The target was a plasmid stabilization protein from Methanosphaera.

Target sequence: MNYILQYTKHALKDLKKTKKKNLHDYNKLKEDLEKLRQNPYTSANINIKSSKCPRCKRMKSGTHRIIYYIHTTKPIIEIVMIIERKKNYRDF

Starting antibody Fv, numbered sequentially along each chain: VH: EVQLVQSGAEVKKPGSSVKVSCKASGGSLRNYVISWVRQAPGQGLEWMGVIILRYDYINYAQKFQGRVTITADESTSTAYMELSSLRSEDTAVYYCARQDLGPNYVDYWGQGTLVTVSS VL: NFMLTQPHSVSESPGKTVTISCTRSSGSIGIIHVQWYQQRPGSAPTTVIYENNKRPSGVPDRFSGSIDSSSNSASLTISGLKTEDEADYYCQSLDPERLQQVFGGGTKLTVL

A model of the two together, with the target as the first chain:
Amino acid sequence: MNYILQYTKHALKDLKKTKKKNLHDYNKLKEDLEKLRQNPYTSANINIKSSKCPRCKRMKSGTHRIIYYIHTTKPIIEIVMIIERKKNYRDF
Amino acid sequence: EVQLVQSGAEVKKPGSSVKVSCKASGGSLRNYVISWVRQAPGQGLEWMGVIILRYDYINYAQKFQGRVTITADESTSTAYMELSSLRSEDTAVYYCARQDLGPNYVDYWGQGTLVTVSS
Amino acid sequence: NFMLTQPHSVSESPGKTVTISCTRSSGSIGIIHVQWYQQRPGSAPTTVIYENNKRPSGVPDRFSGSIDSSSNSASLTISGLKTEDEADYYCQSLDPERLQQVFGGGTKLTVL
Repeated sequence: MNYILQYTKHALKDLKKTKKKNLHDYNKLKEDLEKLRQNPYTSANINIKSSKCPRCKRMKSGTHRIIYYIHTTKPIIEIVMIIERKKNYRDF
Repeated sequence: EVQLVQSGAEVKKPGSSVKVSCKASGGSLRNYVISWVRQAPGQGLEWMGVIILRYDYINYAQKFQGRVTITADESTSTAYMELSSLRSEDTAVYYCARQDLGPNYVDYWGQGTLVTVSS
Repeated sequence: NFMLTQPHSVSESPGKTVTISCTRSSGSIGIIHVQWYQQRPGSAPTTVIYENNKRPSGVPDRFSGSIDSSSNSASLTISGLKTEDEADYYCQSLDPERLQQVFGGGTKLTVL
């Protein structure tokens, strides 16, 4: 399986912050992003209805959530943002 | 306005190769999905493969794996599809199509290139 | 490794409604997204439906798409048929496991 991960500027910033703050969490995120890239339909995910990303899904990655969506005609998964699970964002 | 202009019709002998070009007149290829689709006379549409230059991504239809090569030249905004070991069954109109990388669905198709494979 | 099967032809009178089916041979229709293309003779295809039921800008709302899990199929419905709708119609989807584009065999729509 060979999807392309496309990162928003926000998602890249989130990853950079996590790498500086906690390398273990960063390595877990990278592992789970690779699993998502290999097959997004075998990962546990939840559809999120948000005005900011109406077609977003989320998945658990250790102490974080990965917010993403899957393009329909292209082999692309857009990584929208990465948030800490302790901060329960009401919109996600 | 983006136009995709393809190279002209070709007549080929069995066993040879053909290389069809697809030039984008109004923009770069780098941030787009370029697909190749063919249609034999009186038949349906058949996907051949895709290139996405931004990600160095190329994927081929299983049926054509080993016979098809898709490339692009960013400096001339031109994509290419080469099909080798031609057979009479490869007689078809060959289309290129361009889609952006965003979530909105917009596609543009070339005019098609007839390739005839005959003895 | 799935096929999309369409009827070979359909016909209907101007002003009426036609439905063209697209049946997935194996695996669930519910895990793919279906596009529909219109192709007039001598022309390149154009998209009339994407993501099962969405219309690109400029496509009239008399074109609609749907999914039916019980028959494992997608449908293109054209209401208020016009003579200009006479064309070949193809369903298409990305196979998510193999990243292969799959087209249906096509349906010739005749407007009598």

All structures and binding outcomes described here were predicted by computer, and none was measured.

## Mutant 1: both CDR3 loops

As a variant of the starting design, VH G102S + VL P96S was predicted to be a stronger binder, and it became the running best. VH Ser102 kept the backbone hydrogen bond to target Lys74, while VL Ser96 stayed against target Tyr41 but lost a backbone bond to target Tyr3. Elsewhere, VH Gln99 gained a hydrogen bond to target Thr73 and VL Glu51 packed against target Arg55, which may have outweighed that loss.

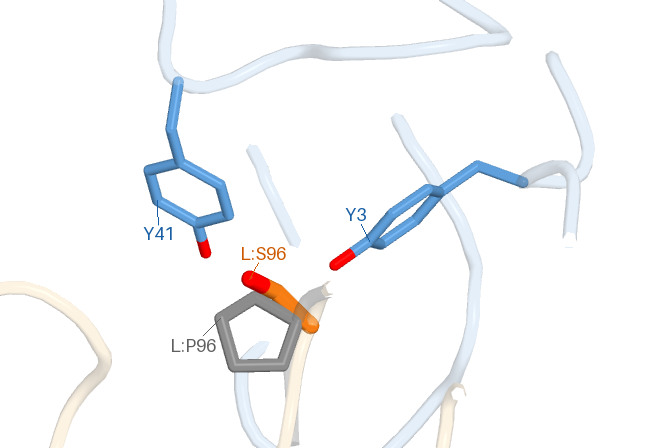
VL P96S beside target Tyr3 and Tyr41, with the old side chain gray, the new one orange and target residues blue. These views use one predicted model apiece and draw its polar contacts as dashes; the text goes by what most predictions agree on, which may be fewer bonds.

## Mutant 2: CDR-H2 and both CDR3 loops

With VH Y57F + VH S102N + VL S96K + VL L99V, predicted binding suffered. Previously, VH Tyr57 had covered target Ile4 and Pro75, and VL Leu99 had met target Met1, Tyr3 and Pro75. A shorter valine might have covered that patch poorly, but the mutant could not be placed reliably on the target.

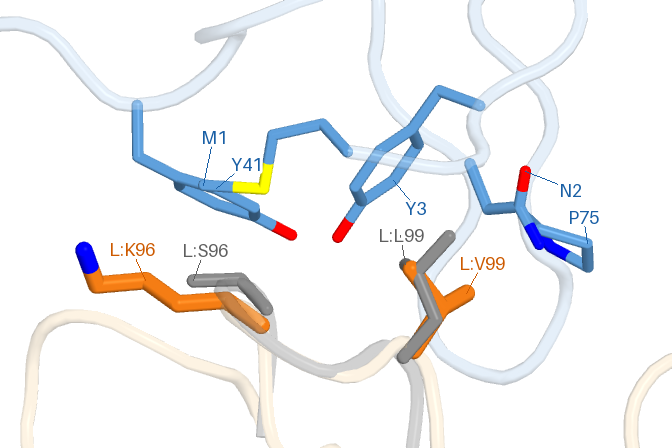
VL L99V + VL S96K with target Met1, Asn2, Tyr3, Tyr41 and Pro75.

## Mutant 3: VL position 32

In simulations of the complex, VL I32G bound far less favorably than the running best. VL Ile32 had rested against target Tyr41. No dependable complex emerged, but glycine presumably removed that packing and may also have loosened CDR-L1.

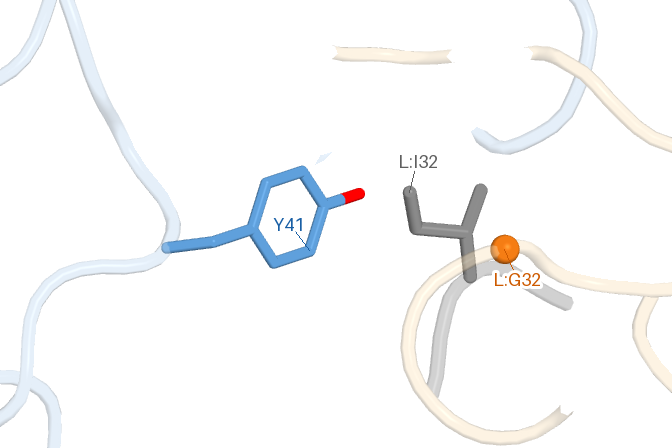
VL I32G laid onto the earlier design's pose, beside target Tyr41.

## Mutant 4: tyrosines and an arginine

On this prediction, VH Y55I + VH N104R + VL Q92Y + VL L99Y would make binding much weaker. VH Tyr55 had packed against target Ile4 and hydrogen-bonded to target Gln6, a bond that an isoleucine side chain cannot make. VL Leu99 was also an established contact, whereas VH Asn104 and VL Gln92 had only grazed the target. The new geometry was uncertain, and no single replacement could be blamed.

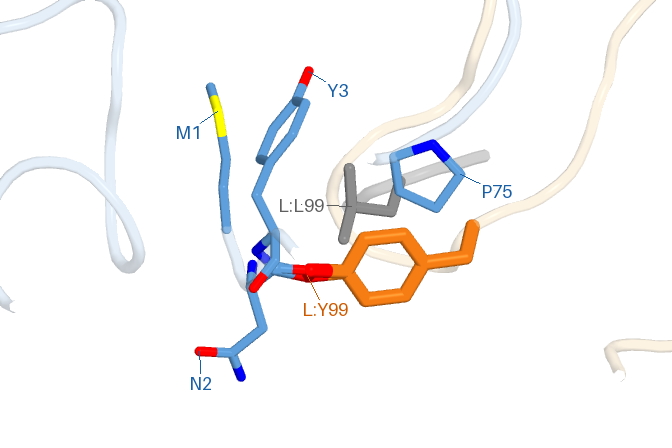
VL L99Y with target Met1, Asn2, Tyr3 and Pro75.

## Mutant 5: VL positions 98 and 99

Following VL R98K + VL L99M, the binder was expected to hold the target far less tightly. VL Arg98 had scarcely reached target Met1, and lysine preserved its charge. Losing the branched leucine against target Tyr3 and Pro75 seemed the likelier cause, although no trustworthy structure was available to check this.

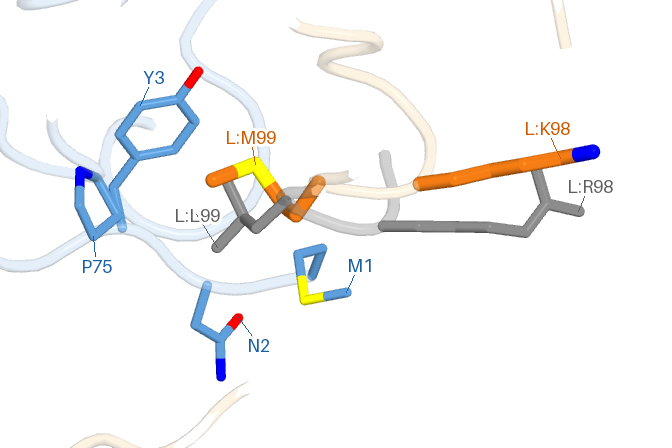
VL L99M + VL R98K with target Met1, Asn2, Tyr3 and Pro75.

## Mutant 6: VL position 97

VL E97K was a stronger predicted binder than the running best and was carried forward. Both glutamate and lysine only brushed target Met1, so direct contacts did not explain the benefit of this charge reversal.

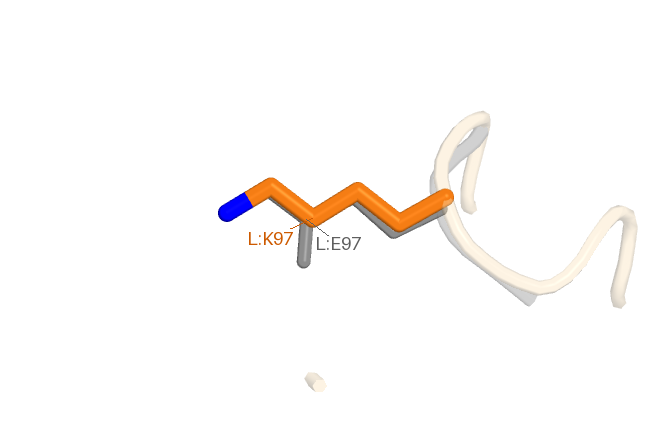
VL E97K, with no target residue close enough to be drawn.

## Mutant 7: VL positions 32 and 96

For VL I32M + VL S96P, computed binding suffered greatly. VL Met32 lay against target Thr72, whereas isoleucine had met target Tyr41, and VL Pro96 recovered its backbone bond to target Tyr3. Packing was lost from VH Tyr55, VH Pro103 and VL Glu51 to target Gln6, His71 and Arg55, respectively, suggesting a shift across the interface.

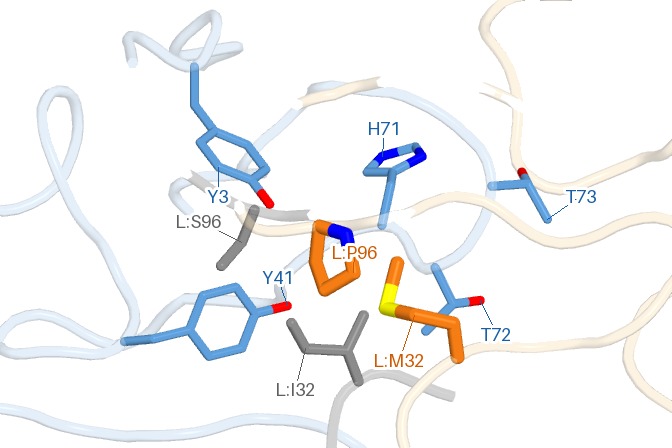
VL S96P + VL I32M with target Tyr3, Tyr41, His71, Thr72 and Thr73.

## Mutant 8: CDR-H3 and VL position 96

When modelled with the target, VH D100P + VH L101V + VH Y105F + VL S96D bound less favorably than the running best. VH positions 100 and 101 kept their backbone bonds, and valine added contact with target Ile76. However, VH Phe105, lacking the tyrosine hydroxyl, no longer hydrogen-bonded to target Thr72, and VL Asp96 lost contact with target Tyr3. Either loss may have contributed.

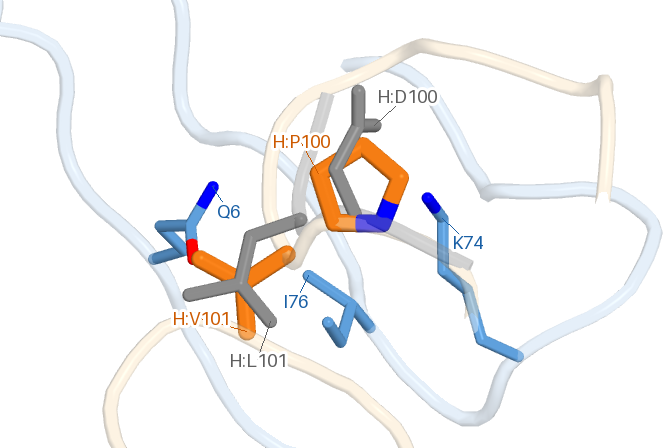
VH L101V + VH D100P with target Gln6, Lys74 and Ile76.

## Mutant 9: all three VL loops

According to the prediction, VL H33P + VL N53S + VL S96P + VL K97E would weaken binding sharply. VL position 33 exchanged target Thr72 for Tyr41, VL Pro96 lacked contact with target Tyr3, and VL position 53 made no lasting contact in either form. Undoing the favorable lysine at VL position 97 probably accounted for part of the decline.

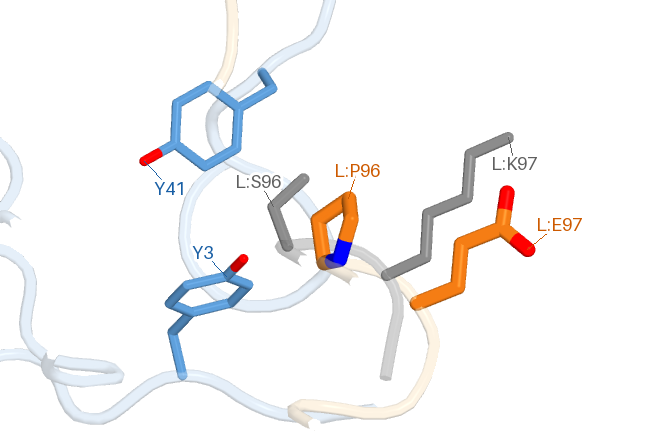
VL S96P + VL K97E with target Tyr3 and Tyr41.

## Mutant 10: two VH loops and VL position 33

After VH N59I + VH Q99T + VH D100E + VL H33Y, the binder was predicted to bind much less tightly. VL Tyr33 gained a hydrogen bond to target Arg55, but VH Thr99 lost the bond to target Thr73 and hardly reached Lys74, while VH Ile59 drew back from target Met1. Threonine may have been too short to stand in for glutamine.

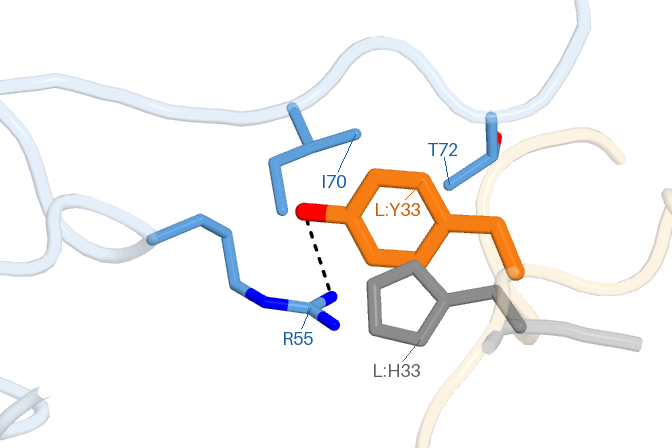
VL H33Y with target Arg55, Ile70 and Thr72.

## Mutant 11: two VL prolines

As a variant of the running best, VL I32P + VL S96P was a far weaker binder in the prediction. Both replaced residues had touched target Tyr41. Proline restricts the backbone and might have distorted CDR-L1, but the complex was too uncertain to show this.

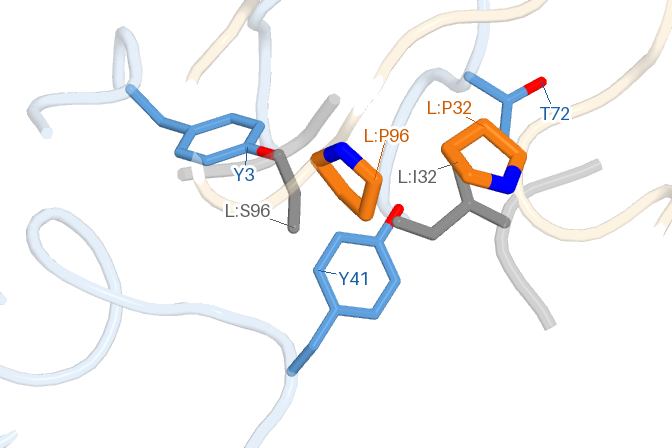
VL S96P + VL I32P with target Tyr3, Tyr41 and Thr72.

## Mutant 12: VH position 102 and VL position 96

In the case of VH S102E + VL S96P, modelled binding fell steeply. VH Glu102 kept the backbone bond to target Lys74, and VL Pro96 formed one to target Tyr3. However, VH Gln99 and Leu101 lost their bonds to target Thr73 and Gln6, and VH Pro103 left target Tyr69. The longer, charged glutamate may have displaced its neighbors in CDR-H3.

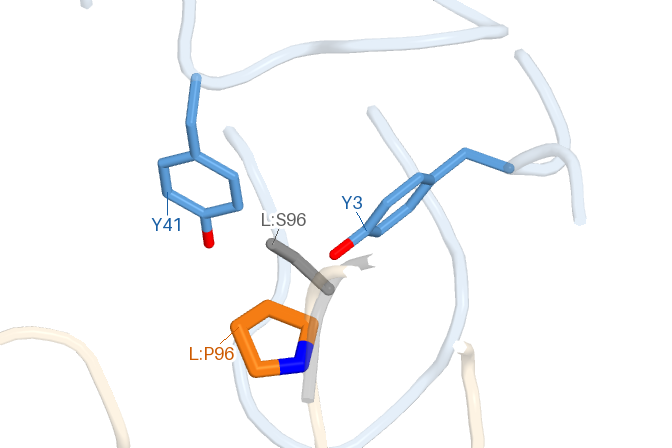
VL S96P with target Tyr3 and Tyr41.

## Mutant 13: VH positions 55 and 103

In the simulated complex, VH Y55W + VH P103Q bound far less favorably than the running best. VH Tyr55 had engaged target Ile4 and Gln6, and VH Pro103 had lain against target Tyr69 and His71. Both replacements added bulk that may not have fitted, though no reliable arrangement was found.

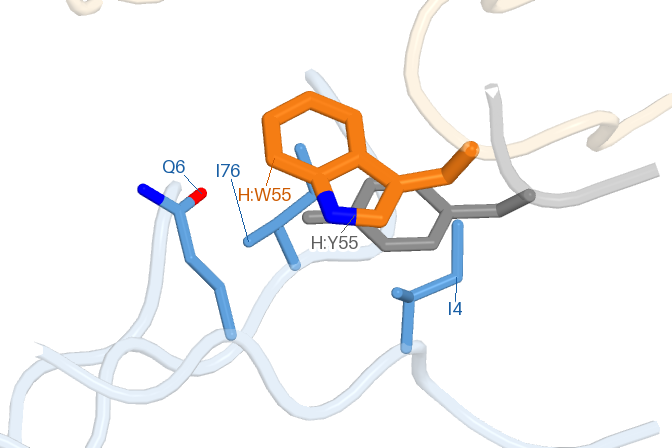
VH Y55W with target Ile4, Gln6 and Ile76.

## Mutant 14: VL position 94

On this prediction, VL L94F would leave binding about the same, and the running best was retained. Leucine had contacted target Tyr3, while the larger aromatic ring also reached target Thr73, Lys74 and Pro75. Broader contact alone therefore brought no clear advantage.

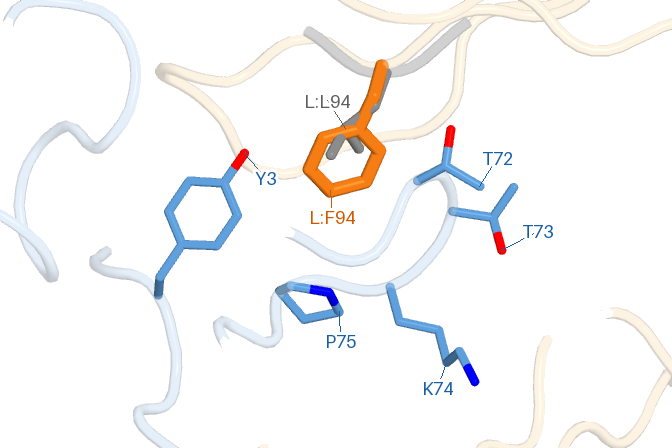
VL L94F with target Tyr3 and Thr72 to Pro75.

## Mutant 15: VL positions 94 and 100

Following VL L94F + VL Q100H, the binder was expected to bind more tightly, and both replacements were kept. VL Phe94 made the same contacts as in the preceding mutant, so the difference pointed to VL His100, alone or together with the ring. Neither residue at VL position 100 touched the target consistently, leaving the mechanism unexplained.

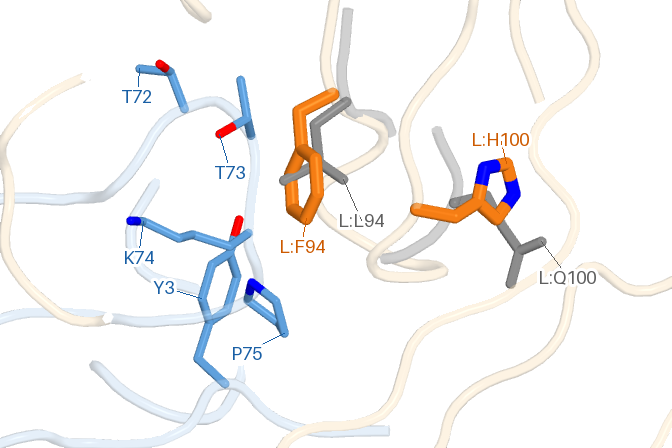
VL L94F + VL Q100H with target Tyr3 and Thr72 to Pro75.

## Mutant 16: VL position 96

VL S96W was a weaker predicted binder than the running best. Tryptophan kept the contacts with target Tyr3 and Tyr41 and added target Asn39 and Pro40. The contacts did not account for the decline, though accommodating so large a ring may have carried a cost.

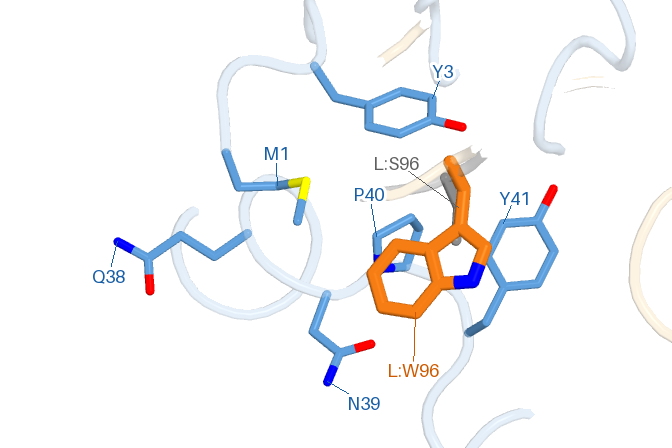
VL S96W with target Met1, Tyr3 and Gln38 to Tyr41.

## Mutant 17: CDR-H3, CDR-L1 and CDR-L3

With VH P103G + VL I31K + VL H33S + VL S96P, predicted binding improved, and all four replacements were carried forward. VL Ser33 added a hydrogen bond to target Thr72, and VL Pro96 restored the backbone bond to target Tyr3. VH Gly103 kept its backbone bond to target Arg55 but gave up packing against target Tyr69 and His71. Among other losses, VL positions 31 and 32 left target Tyr41. The new bonds may have compensated, although no replacement was isolated.

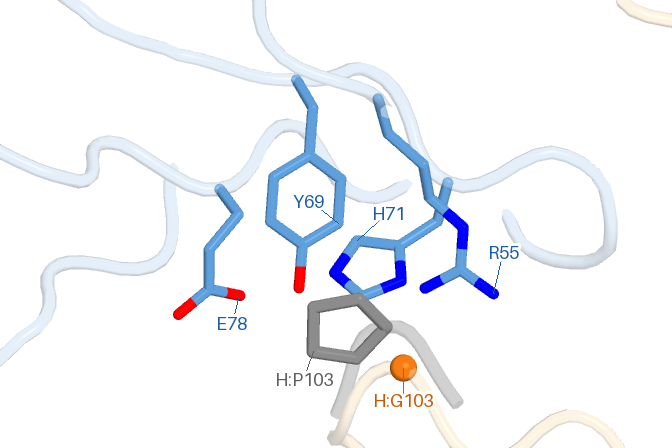
VH P103G with target Arg55, Tyr69, His71 and Glu78.

## Mutant 18: VH positions 101 and 102

In simulations, VH L101Q + VH S102Q bound far less favorably than the running best. VH Gln101 hydrogen-bonded to target Gln6 and made a backbone bond to target Lys74, but VH Gln102 lost its own bond to that lysine and only skimmed the surface. As with asparagine and glutamate earlier, the side chain may have been too large for VH position 102.

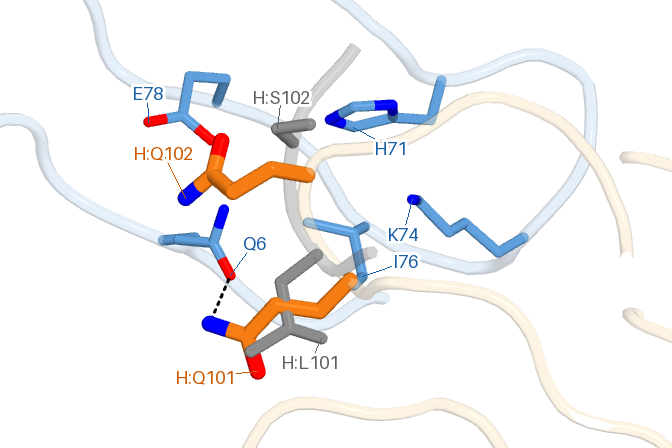
VH L101Q + VH S102Q with target Gln6, His71, Lys74, Ile76 and Glu78.

## The final design

Mutant 17 was the best design overall, with a confidently modelled interface and far stronger predicted binding than the start. It carried VH G102S + VH P103G + VL I31K + VL H33S + VL L94F + VL E97K + VL Q100H, with VL position 96 returned to proline.

Final sequence: VH: EVQLVQSGAEVKKPGSSVKVSCKASGGSLRNYVISWVRQAPGQGLEWMGVIILRYDYINYAQKFQGRVTITADESTSTAYMELSSLRSEDTAVYYCARQDLSGNYVDYWGQGTLVTVSS VL: NFMLTQPHSVSESPGKTVTISCTRSSGSIGKISVQWYQQRPGSAPTTVIYENNKRPSGVPDRFSGSIDSSSNSASLTISGLKTEDEADYYCQSFDPKRLHQVFGGGTKLTVL

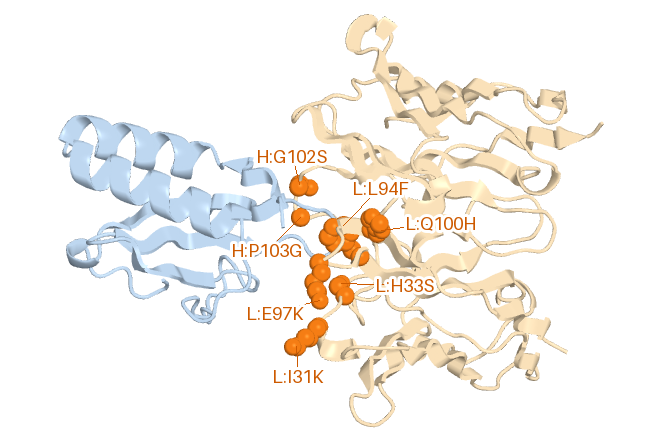
The final complex, with the target pale blue, the binder pale orange and side chains that differ from the start as orange spheres.

## What the predictions favored

The predictions favored a binder that gripped the target loop from His71 to Pro75 together with the target's N-terminal segment. CDR-H3 supplied much of the hydrogen bonding, through VH Gln99 to target Thr73 and Lys74, backbone bonds from VH positions 100 to 103 to target Lys74, Gln6 and Arg55, and VH Tyr105 to target His71. Small residues at VH positions 102 and 103 appeared to suit this network.

Aromatic and aliphatic side chains surrounded it. VH Val33 and Ile52 met target Lys74 and Pro75, VH Tyr55 and Tyr57 covered target Ile4, and VL Phe94 and Leu99 lay against target Tyr3 and Pro75, although leucine had served about equally at VL position 94. VH Tyr55 also bonded to target Gln6, VL Ser33 bonded to target Thr72, and the acidic VL Glu51 formed a salt bridge with target Arg55.

Single replacements favored lysine over glutamate at VL position 97 and argued against glycine at VL position 32 and tryptophan at VL position 96. Every mutant replacing VL Ile32 fared much worse, yet its contact with target Tyr41 was absent from the final design, suggesting a role in loop shape. Serine and proline were both acceptable at VL position 96, with proline dependent on the accompanying replacements. On the weaker evidence of combined replacements, the predictions also disfavored replacing VH Tyr55 or VL Leu99, shortening VH Gln99, removing the hydroxyl of VH Tyr105, and enlarging VH position 102 beyond serine.